The target is a YfiR family protein from unclassified Bacteroidota.

Target sequence: MLDKDKKNSPEFIKSAYVYNITKFVTWPLNAFNFSVSPFILGIFGNKSIGSPLVQVLRQKKIKNRDWKLDFYRTPEEIRYCHIVFVTDVSAAQAELLISSINQKHVLTIGDNIPNFCESGGLINIIGTVPELGFEINLNAFKLAKLEISPELIELSTII

Starting minibinder sequence: MSKRKRKLERAFFHLTKVEYGLEGASEEKLERIRELLETFTEAQLAELVVQAFVADYDSENIRAIRRIV

Co-folded model of the target and the binder:
């Protein structure tokens, strides 16, 4: 059971949003090597989000799969993953990351990064905790071969 | 019911269906939950959606819904 003060932290709230966003996105079966392959969630930028994210994901599955957390220092380290959460980096750094990702099936989520979706990112989390909003680039979803549910689209600003 | 209120209701069900066991719930229970949600204002539904996003399962409104399940 998490301490109520920990559940109020901005990092925990953002982590909970990242987890719950997965409920609105569909990865095709061929995004996974095997039926038991884990769901891989990558973090690019500030690694401090890792501990709250583990706390949110504890005893949970993502898309009915076990999960694995990966930390990336450079875009070149990203070879196989299903989400990259981009946090505490400049808009210029995020743009470089986005332009370097050539593989399909990667959901890029920006942590309130200016022009994240304009640069080709899929979802940007915006606003002030705990009531966060979303910017979404639908064309980027199409290019990434990912589906997004109408229920999240309807809560979002489309870029 | 307003268009925005309907959007919030759909998002709430999408967020909670697995964790509250709603996928296995009878249509009667689902209808009771819909009836409860219709008594909420748009602002209350927006707050409910935020509570679901932040995994705040101890709020009074969340507890009321879970008691139906």
């Amino acid at each position: 059971m998490l301490d109520k003060d920990k559940k109020n932290s901005p990092e925990f709230i953002k982590s909970a949003y990242v987890y719950n966003i997965t409920k609105f996105v569909t990865w095709p079966l061929n995004a996974f090597n095997f039926s038991v392959s884990p769901f891989i969630l990558g973090i690019f930028g500030n690694k401090s989000i890792g501990s709250p994210l583990v706390q949110v994901l504890r005893q949970k599955k993502i898309k009915n799969r076990d999960w694995k957390l990966d930390f990336y220092r450079t875009p070149e380290e990203i070879r196989y993953c299903h989400i990259v959460f981009v946090t505490d980096v400049s808009a210029a750094q995020a743009e470089l990351l986005i332009s370097s990702i050539n593989q399909k099936h990667v959901l890029t989520i920006g942590d309130n990064i200016p022009n994240f979706c304009e640069s080709g990112g899929l979802i940007n989390i915006i606003g002030t905790v705990p009531e966060l909003g979303f910017e979404i680039n639908l064309n980027a979803f199409k290019l990434a071969k990912l589906e997004i549910s109408p229920e999240l689209i309807e809560l979002s600003t489309i870029i | 019911m307003s268009k925005r209120k309907r959007k919030l209701e759909r998002a709430f069900f999408h967020l909670t269906k697995v964790e509250y066991g709603l996928e296995g719930a009878s249509e009667e229970k689902l209808e009771r939950i819909r009836e409860l949600l219709e008594t909420f204002t748009e602002a209350q539904l927006a707050e409910l959606v935020v509570q679901a996003f932040v995994a705040d399962y101890d709020s009074e409104n969340i507890r009321a819904i879970r008691r139906i399940v």

All structures and outcomes here come from comparing computed models, not from measurements.

Is the mutant with Tyr20 to Phe and Ala55 to Pro a stronger binder than the starting design?

Prediction: Yes, stronger. In the binder's loop, Ala55 only grazes the target, whereas Pro55 rests against target Phe12 and Ala16. Position 20, in helix 1, makes no lasting contact either way. The added nonpolar packing may help, but neither edit is tested alone. This mutant becomes the incumbent, the best design so far, on which further edits are made.

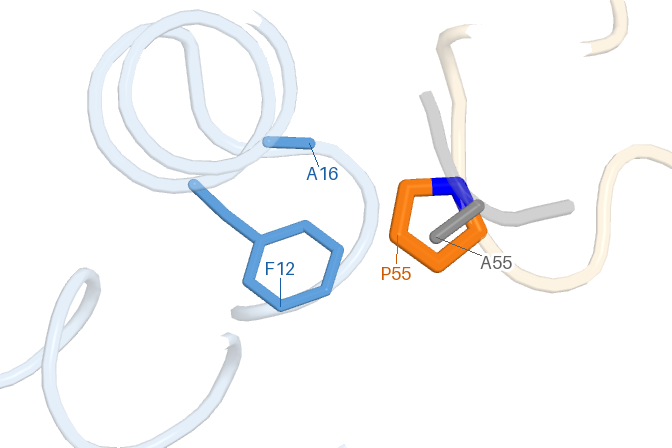
Ala55 to Pro, with the old side chain gray, the new one orange, and target Phe12 and Ala16 blue. Dashes in these pictures mark polar contacts in a single prediction; a bond that most other predictions lack is treated as absent in the text.

What is the expected affinity change for Ala11 to Gly with Glu19 to Asp?

Prediction: A large decrease. In helix 1, Gly11 loses alanine's packing against target Phe24 and Glu151. Asp19 loses glutamate's hydrogen bond to target Tyr19 and salt bridge to target Lys23, and the binder shifts. Both replacements may be too short to reach their partners.

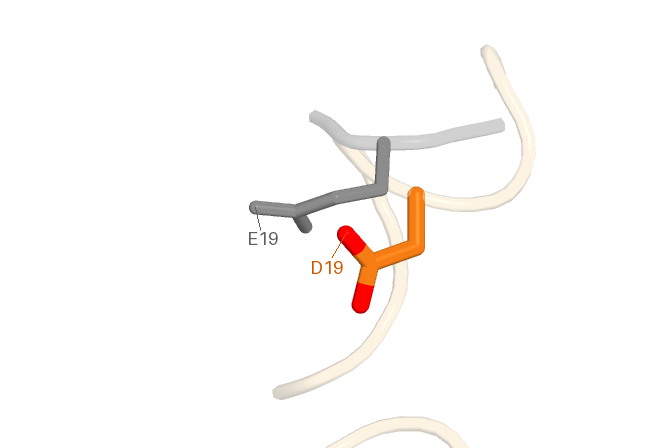
Glu19 to Asp, with the old binder laid onto the new pose.

Does the mutant with Phe12 to Leu and Asn61 to Ala bind less or more avidly than the incumbent?

Prediction: More avidly, and both edits are kept. Neither position, in helices 1 and 4 respectively, steadily touches the target before or after. The binder shifts, trading some polar contacts for others around target Glu154 and Lys23, but the contacts offer no clear explanation.

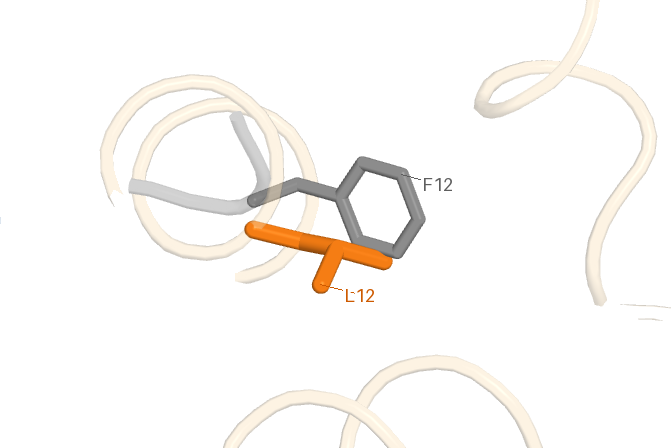
Phe12 to Leu on the binder.

Is the Asp58 to Ile mutant a stronger binder than the incumbent?

Prediction: No, much weaker. Loop residue Asp58 only brushes target Lys7, yet the mutant cannot be placed reliably on the target. So faint a contact does not explain the loss.

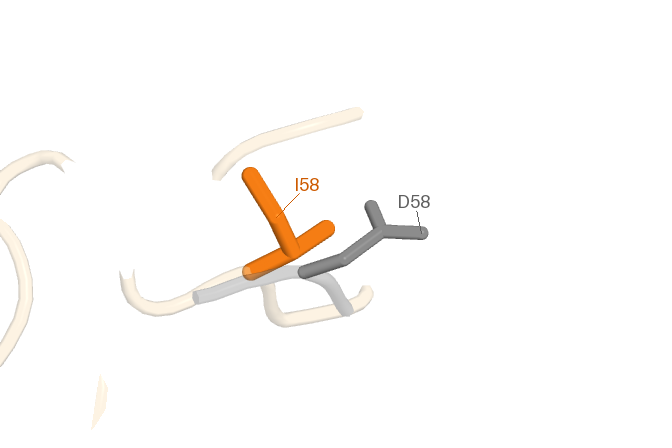
Asp58 to Ile, with the mutant laid onto the earlier design's pose.

What affinity change is expected for Val49 to Asp with Asp56 to Gly?

Prediction: A large decrease. Val49, in helix 3, hydrogen-bonds through its backbone to target Asn20, while loop residue Asp56 touches target Leu2 and pairs with target Arg58. The mutant has no convincing binding position. Either the new charge at 49 or the removed salt bridge could be responsible.

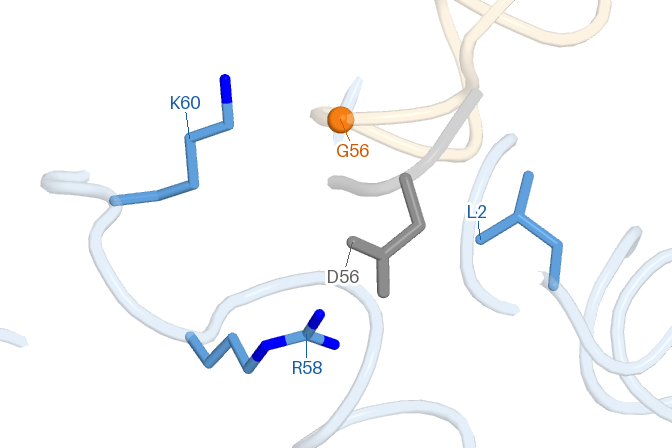
Asp56 to Gly, laid onto the earlier pose, with target Leu2, Arg58 and Lys60.

Does the Ala11 to Leu mutant bind less or more avidly than the incumbent?

Prediction: Far less avidly. Ala11 sits against target Phe24, and with leucine there, no dependable arrangement of the complex emerges. The space beside helix 1 probably fits a methyl group but little more.

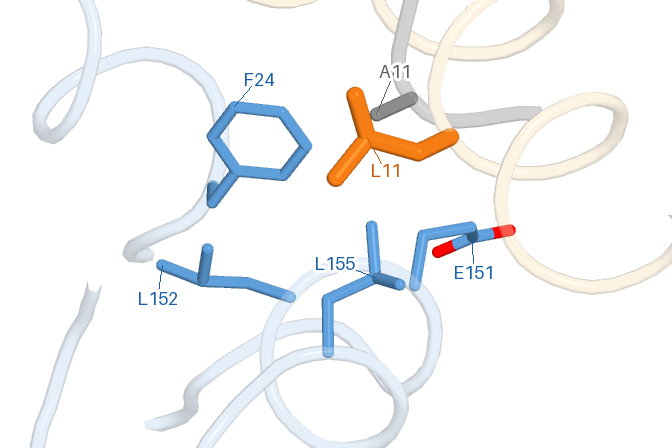
Ala11 to Leu, with target Phe24, Glu151, Leu152 and Leu155.

Is the Val49 to Phe mutant a stronger binder than the incumbent?

Prediction: Yes, stronger, and the edit is carried forward. Phe49 retains the backbone hydrogen bond to target Asn20 and adds packing against target Tyr17, Phe24, Phe134 and Leu155. Its ring appears to fill a largely aromatic pocket that valine is too small to occupy.

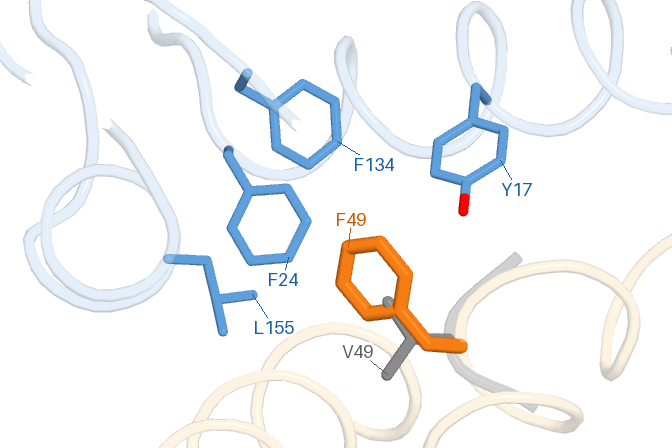
Val49 to Phe, with target Tyr17, Phe24, Phe134 and Leu155.

What is the expected affinity change for Lys7 to Phe with Ala11 to Met?

Prediction: A large decrease. Both new helix 1 residues reach target Phe134 and Leu155. However, binder Lys7's hydrogen bond to the backbone of target Glu154 disappears, and binder Glu19 loses its links to target Tyr19 and Lys60. The added bulk may crowd the pocket that binder Phe49 already fills.

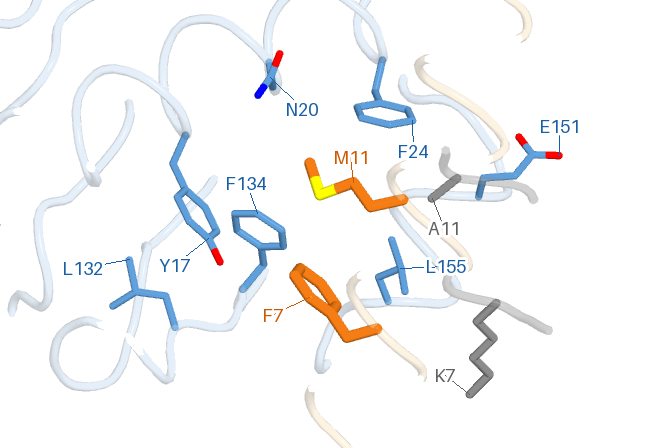
Ala11 to Met and Lys7 to Phe, with target residues including Phe24, Phe134 and Leu155.

Does the Val54 to Tyr mutant bind less or more avidly than the incumbent?

Prediction: Less avidly. In the loop, Val54 nestles among target Phe12, Ala16 and Val56, whereas tyrosine lies against target Lys7 and Phe12. Binder Pro55 also loses target Val56, suggesting that the larger ring unsettles the loop's fit.

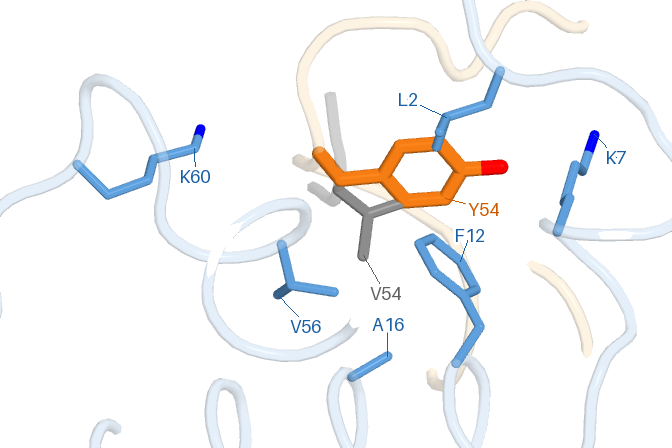
Val54 to Tyr, with target residues including Lys7, Phe12, Ala16 and Val56.

Is the mutant with Arg10 to His and Pro55 to Tyr a stronger binder than the incumbent?

Prediction: No, much weaker. In helix 1, Arg10's salt bridge with target Glu154 gives way to a histidine hydrogen bond. Tyr55 leaves proline's partners, target Val56 and Arg58, for target Lys7 and Phe12. Lost charge pairing, a less rigid loop or both could account for the drop.

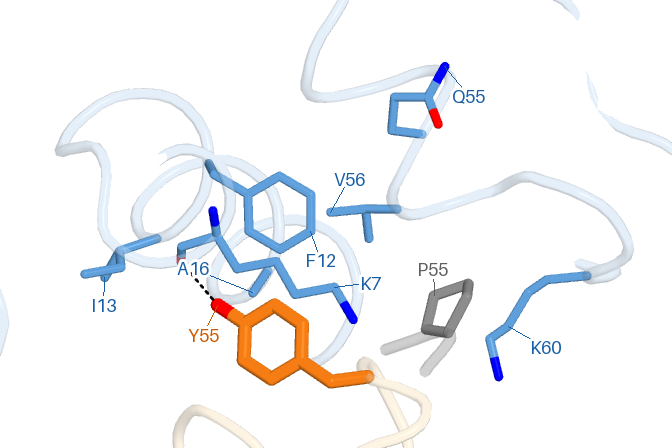
Pro55 to Tyr, with target residues including Lys7, Phe12 and Val56.

What affinity change is expected for Gln51 to Phe?

Prediction: An increase, making this mutant the incumbent. Gln51, in helix 3, only skims target Lys7 and Ile13, while phenylalanine packs against both and against target Phe12. The ring probably covers this mostly nonpolar surface better than a polar amide can.

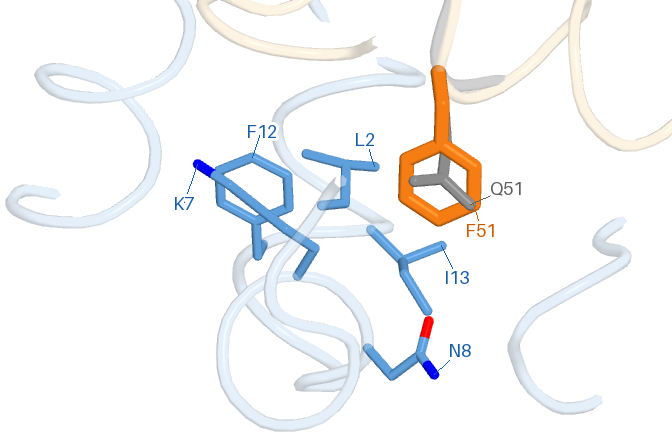
Gln51 to Phe, with target residues including Lys7, Phe12 and Ile13.

Does the Phe49 to Gln mutant bind less or more avidly than the incumbent?

Prediction: Far less avidly. The ring's packing and the backbone bond to target Asn20 are gone. Glutamine instead hydrogen-bonds to the backbone of target Leu132, and the binder docks differently. This supports reading Phe49 as a hydrophobic anchor.

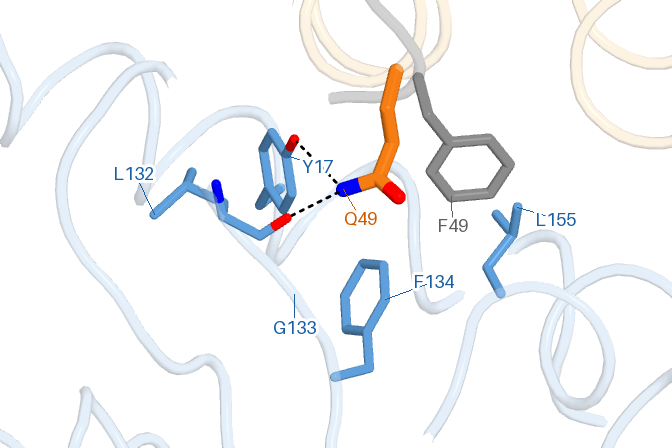
Phe49 to Gln, with the old binder laid onto the new pose near target Tyr17, Leu132, Phe134 and Leu155.

Is the Leu15 to Trp mutant a stronger binder than the incumbent?

Prediction: No, much weaker. Leu15, in helix 1, fits against target Asn20, Lys23 and Phe24, of which tryptophan keeps only Lys23. Binder Val50 also loses its backbone bond to target Asn20. Tryptophan seems too bulky for this site.

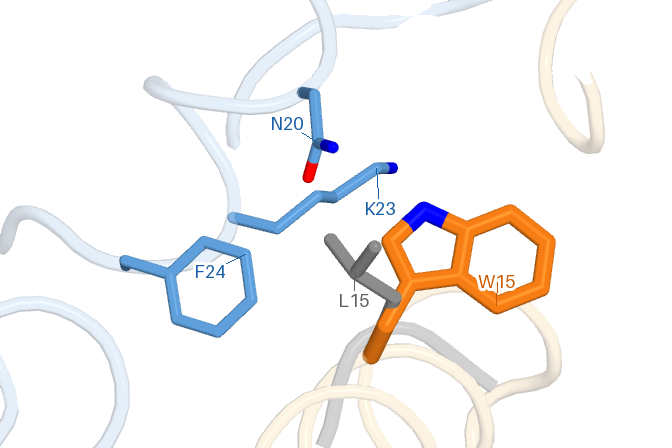
Leu15 to Trp, with target Asn20, Lys23 and Phe24.

What is the expected affinity change for Asp58 to Ser?

Prediction: A decrease. Asp58 has no persistent target contact in the incumbent, and serine scarcely reaches target Met1, so these contacts explain little. Since isoleucine also loses here, aspartate may support the loop's shape or supply useful charge.

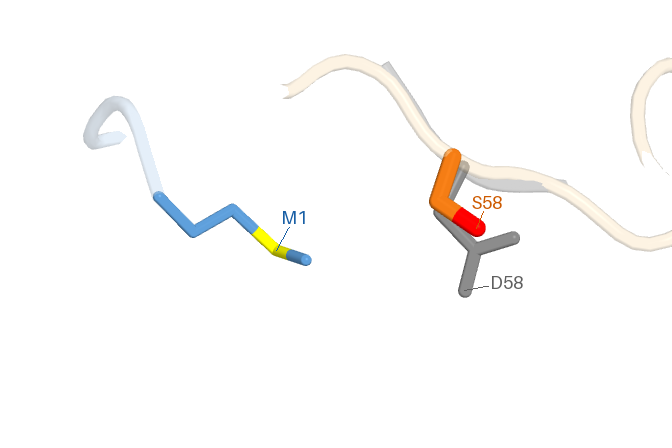
Asp58 to Ser, with target Met1.

Does the mutant with Val18 to Glu and Glu19 to Val bind less or more avidly than the incumbent?

Prediction: Far less avidly. In helix 1, Val18 leans on target Lys23, while Glu19 forms salt bridges with target Lys23 and Lys60 and a hydrogen bond to target Tyr19. After the swap, neither holds a steady contact. Net charge is unchanged, so the acid's exact placement probably matters.

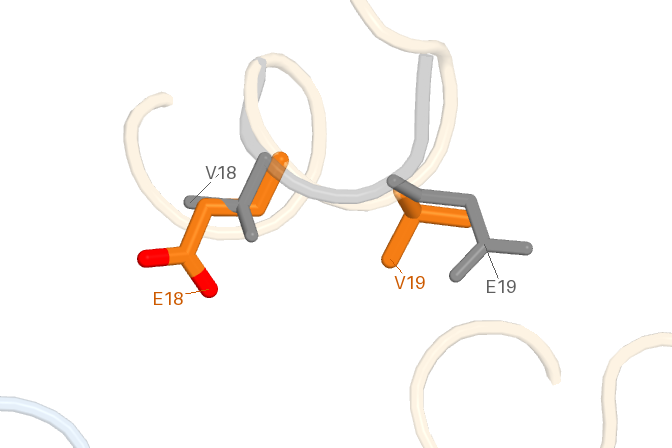
Glu19 to Val and Val18 to Glu, with the old binder laid onto the new pose.

Is the His14 to Tyr mutant a stronger binder than the incumbent?

Prediction: No, much weaker. At this helix 1 position, both residues hydrogen-bond to the backbone of target Lys23 and touch target Phe24 and Glu151. Binder Glu19 stops packing against target Lys23, but the contacts hardly explain so large a loss.

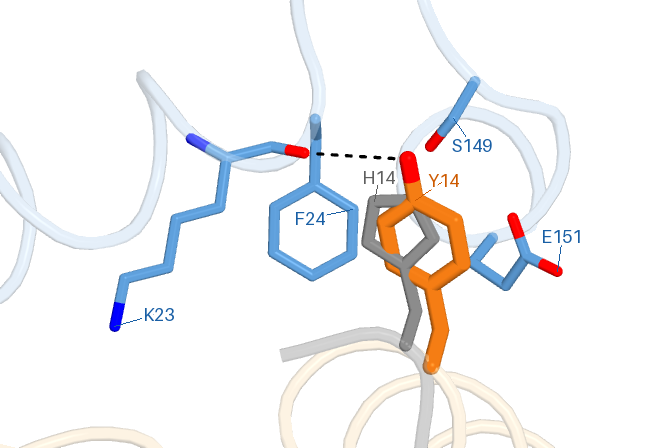
His14 to Tyr, with target Lys23, Phe24, Ser149 and Glu151.

What affinity change is expected for Val50 to Met with Ser59 to Tyr?

Prediction: A large decrease. In helix 3, Met50 still meets target Tyr17 and extends to target Pro130, but lacks valine's backbone bond to target Asn20. Loop position 59 has no stable contact either way. The missing bond may matter, although the edits cannot be separated.

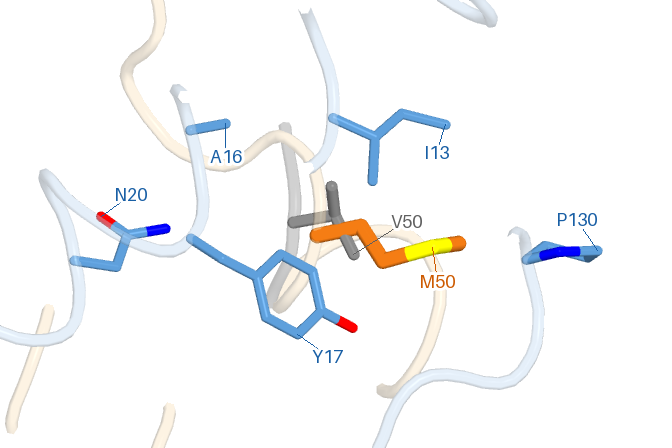
Val50 to Met, with target residues including Tyr17, Asn20 and Pro130.

Does the mutant with Ala46 to Tyr and Phe51 to Val bind less or more avidly than the incumbent?

Prediction: Far less avidly. In helix 3, Ala46 only grazes target Glu131, whereas tyrosine packs against it and hydrogen-bonds to target Tyr17 and the target backbone at Pro130 and Leu132. Val51, however, gives up the ring's packing against target Lys7, Phe12 and Ile13. That loss may outweigh the new bonds, or Tyr46 may itself fit poorly.

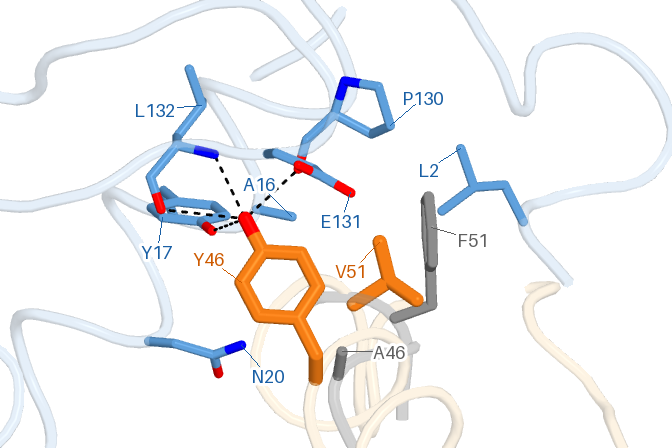
Phe51 to Val and Ala46 to Tyr, with target residues including Ala16, Tyr17, Pro130 and Leu132.

The best design overall carries Phe12 to Leu, Tyr20 to Phe, Val49 to Phe, Gln51 to Phe, Ala55 to Pro and Asn61 to Ala. It is predicted to bind far better than the starting design, with a confidently modelled interface.

Final sequence: MSKRKRKLERALFHLTKVEFGLEGASEEKLERIRELLETFTEAQLAELFVFAFVPDYDSEAIRAIRRIV

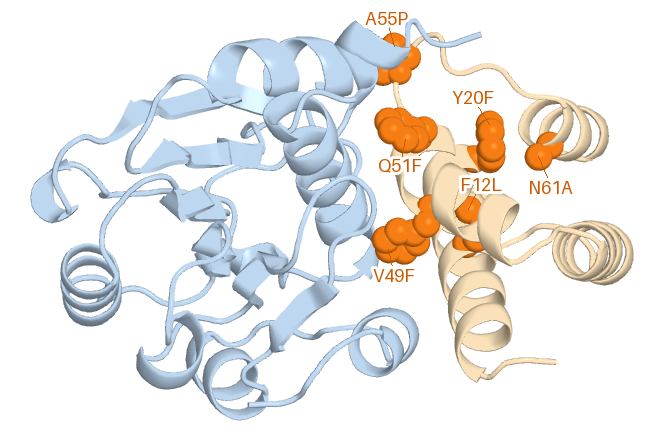
The whole final complex, with the target pale blue, the binder pale orange and side chains that differ from the start as orange spheres.

The predictions favor two aromatic anchors on binder helix 3, each supported by a single edit. Phe49 fills the pocket of target Tyr17, Phe24, Phe134 and Leu155, and Phe51 covers target Lys7, Phe12 and Ile13. The binder backbone at 49 and 50 holds target Asn20.

On helix 1, they favor small Ala11, medium-sized Leu15 and His14 around target Phe24. Paired edits suggest, less directly, keeping binder Glu19 beside target Tyr19, Lys23 and Lys60, and basic residues at binder positions 7 and 10 near target Glu154. In the binder's loop, they favor compact Val54 and the unexplained Asp58, and probably Pro55 and Asp56 beside target Arg58.

The models argue against extra bulk at binder positions 11, 14, 15 and 54, polar residues at 49, and shortening or moving the acid at 19. New contacts alone are no reason to expect tighter binding, especially when they displace existing ones.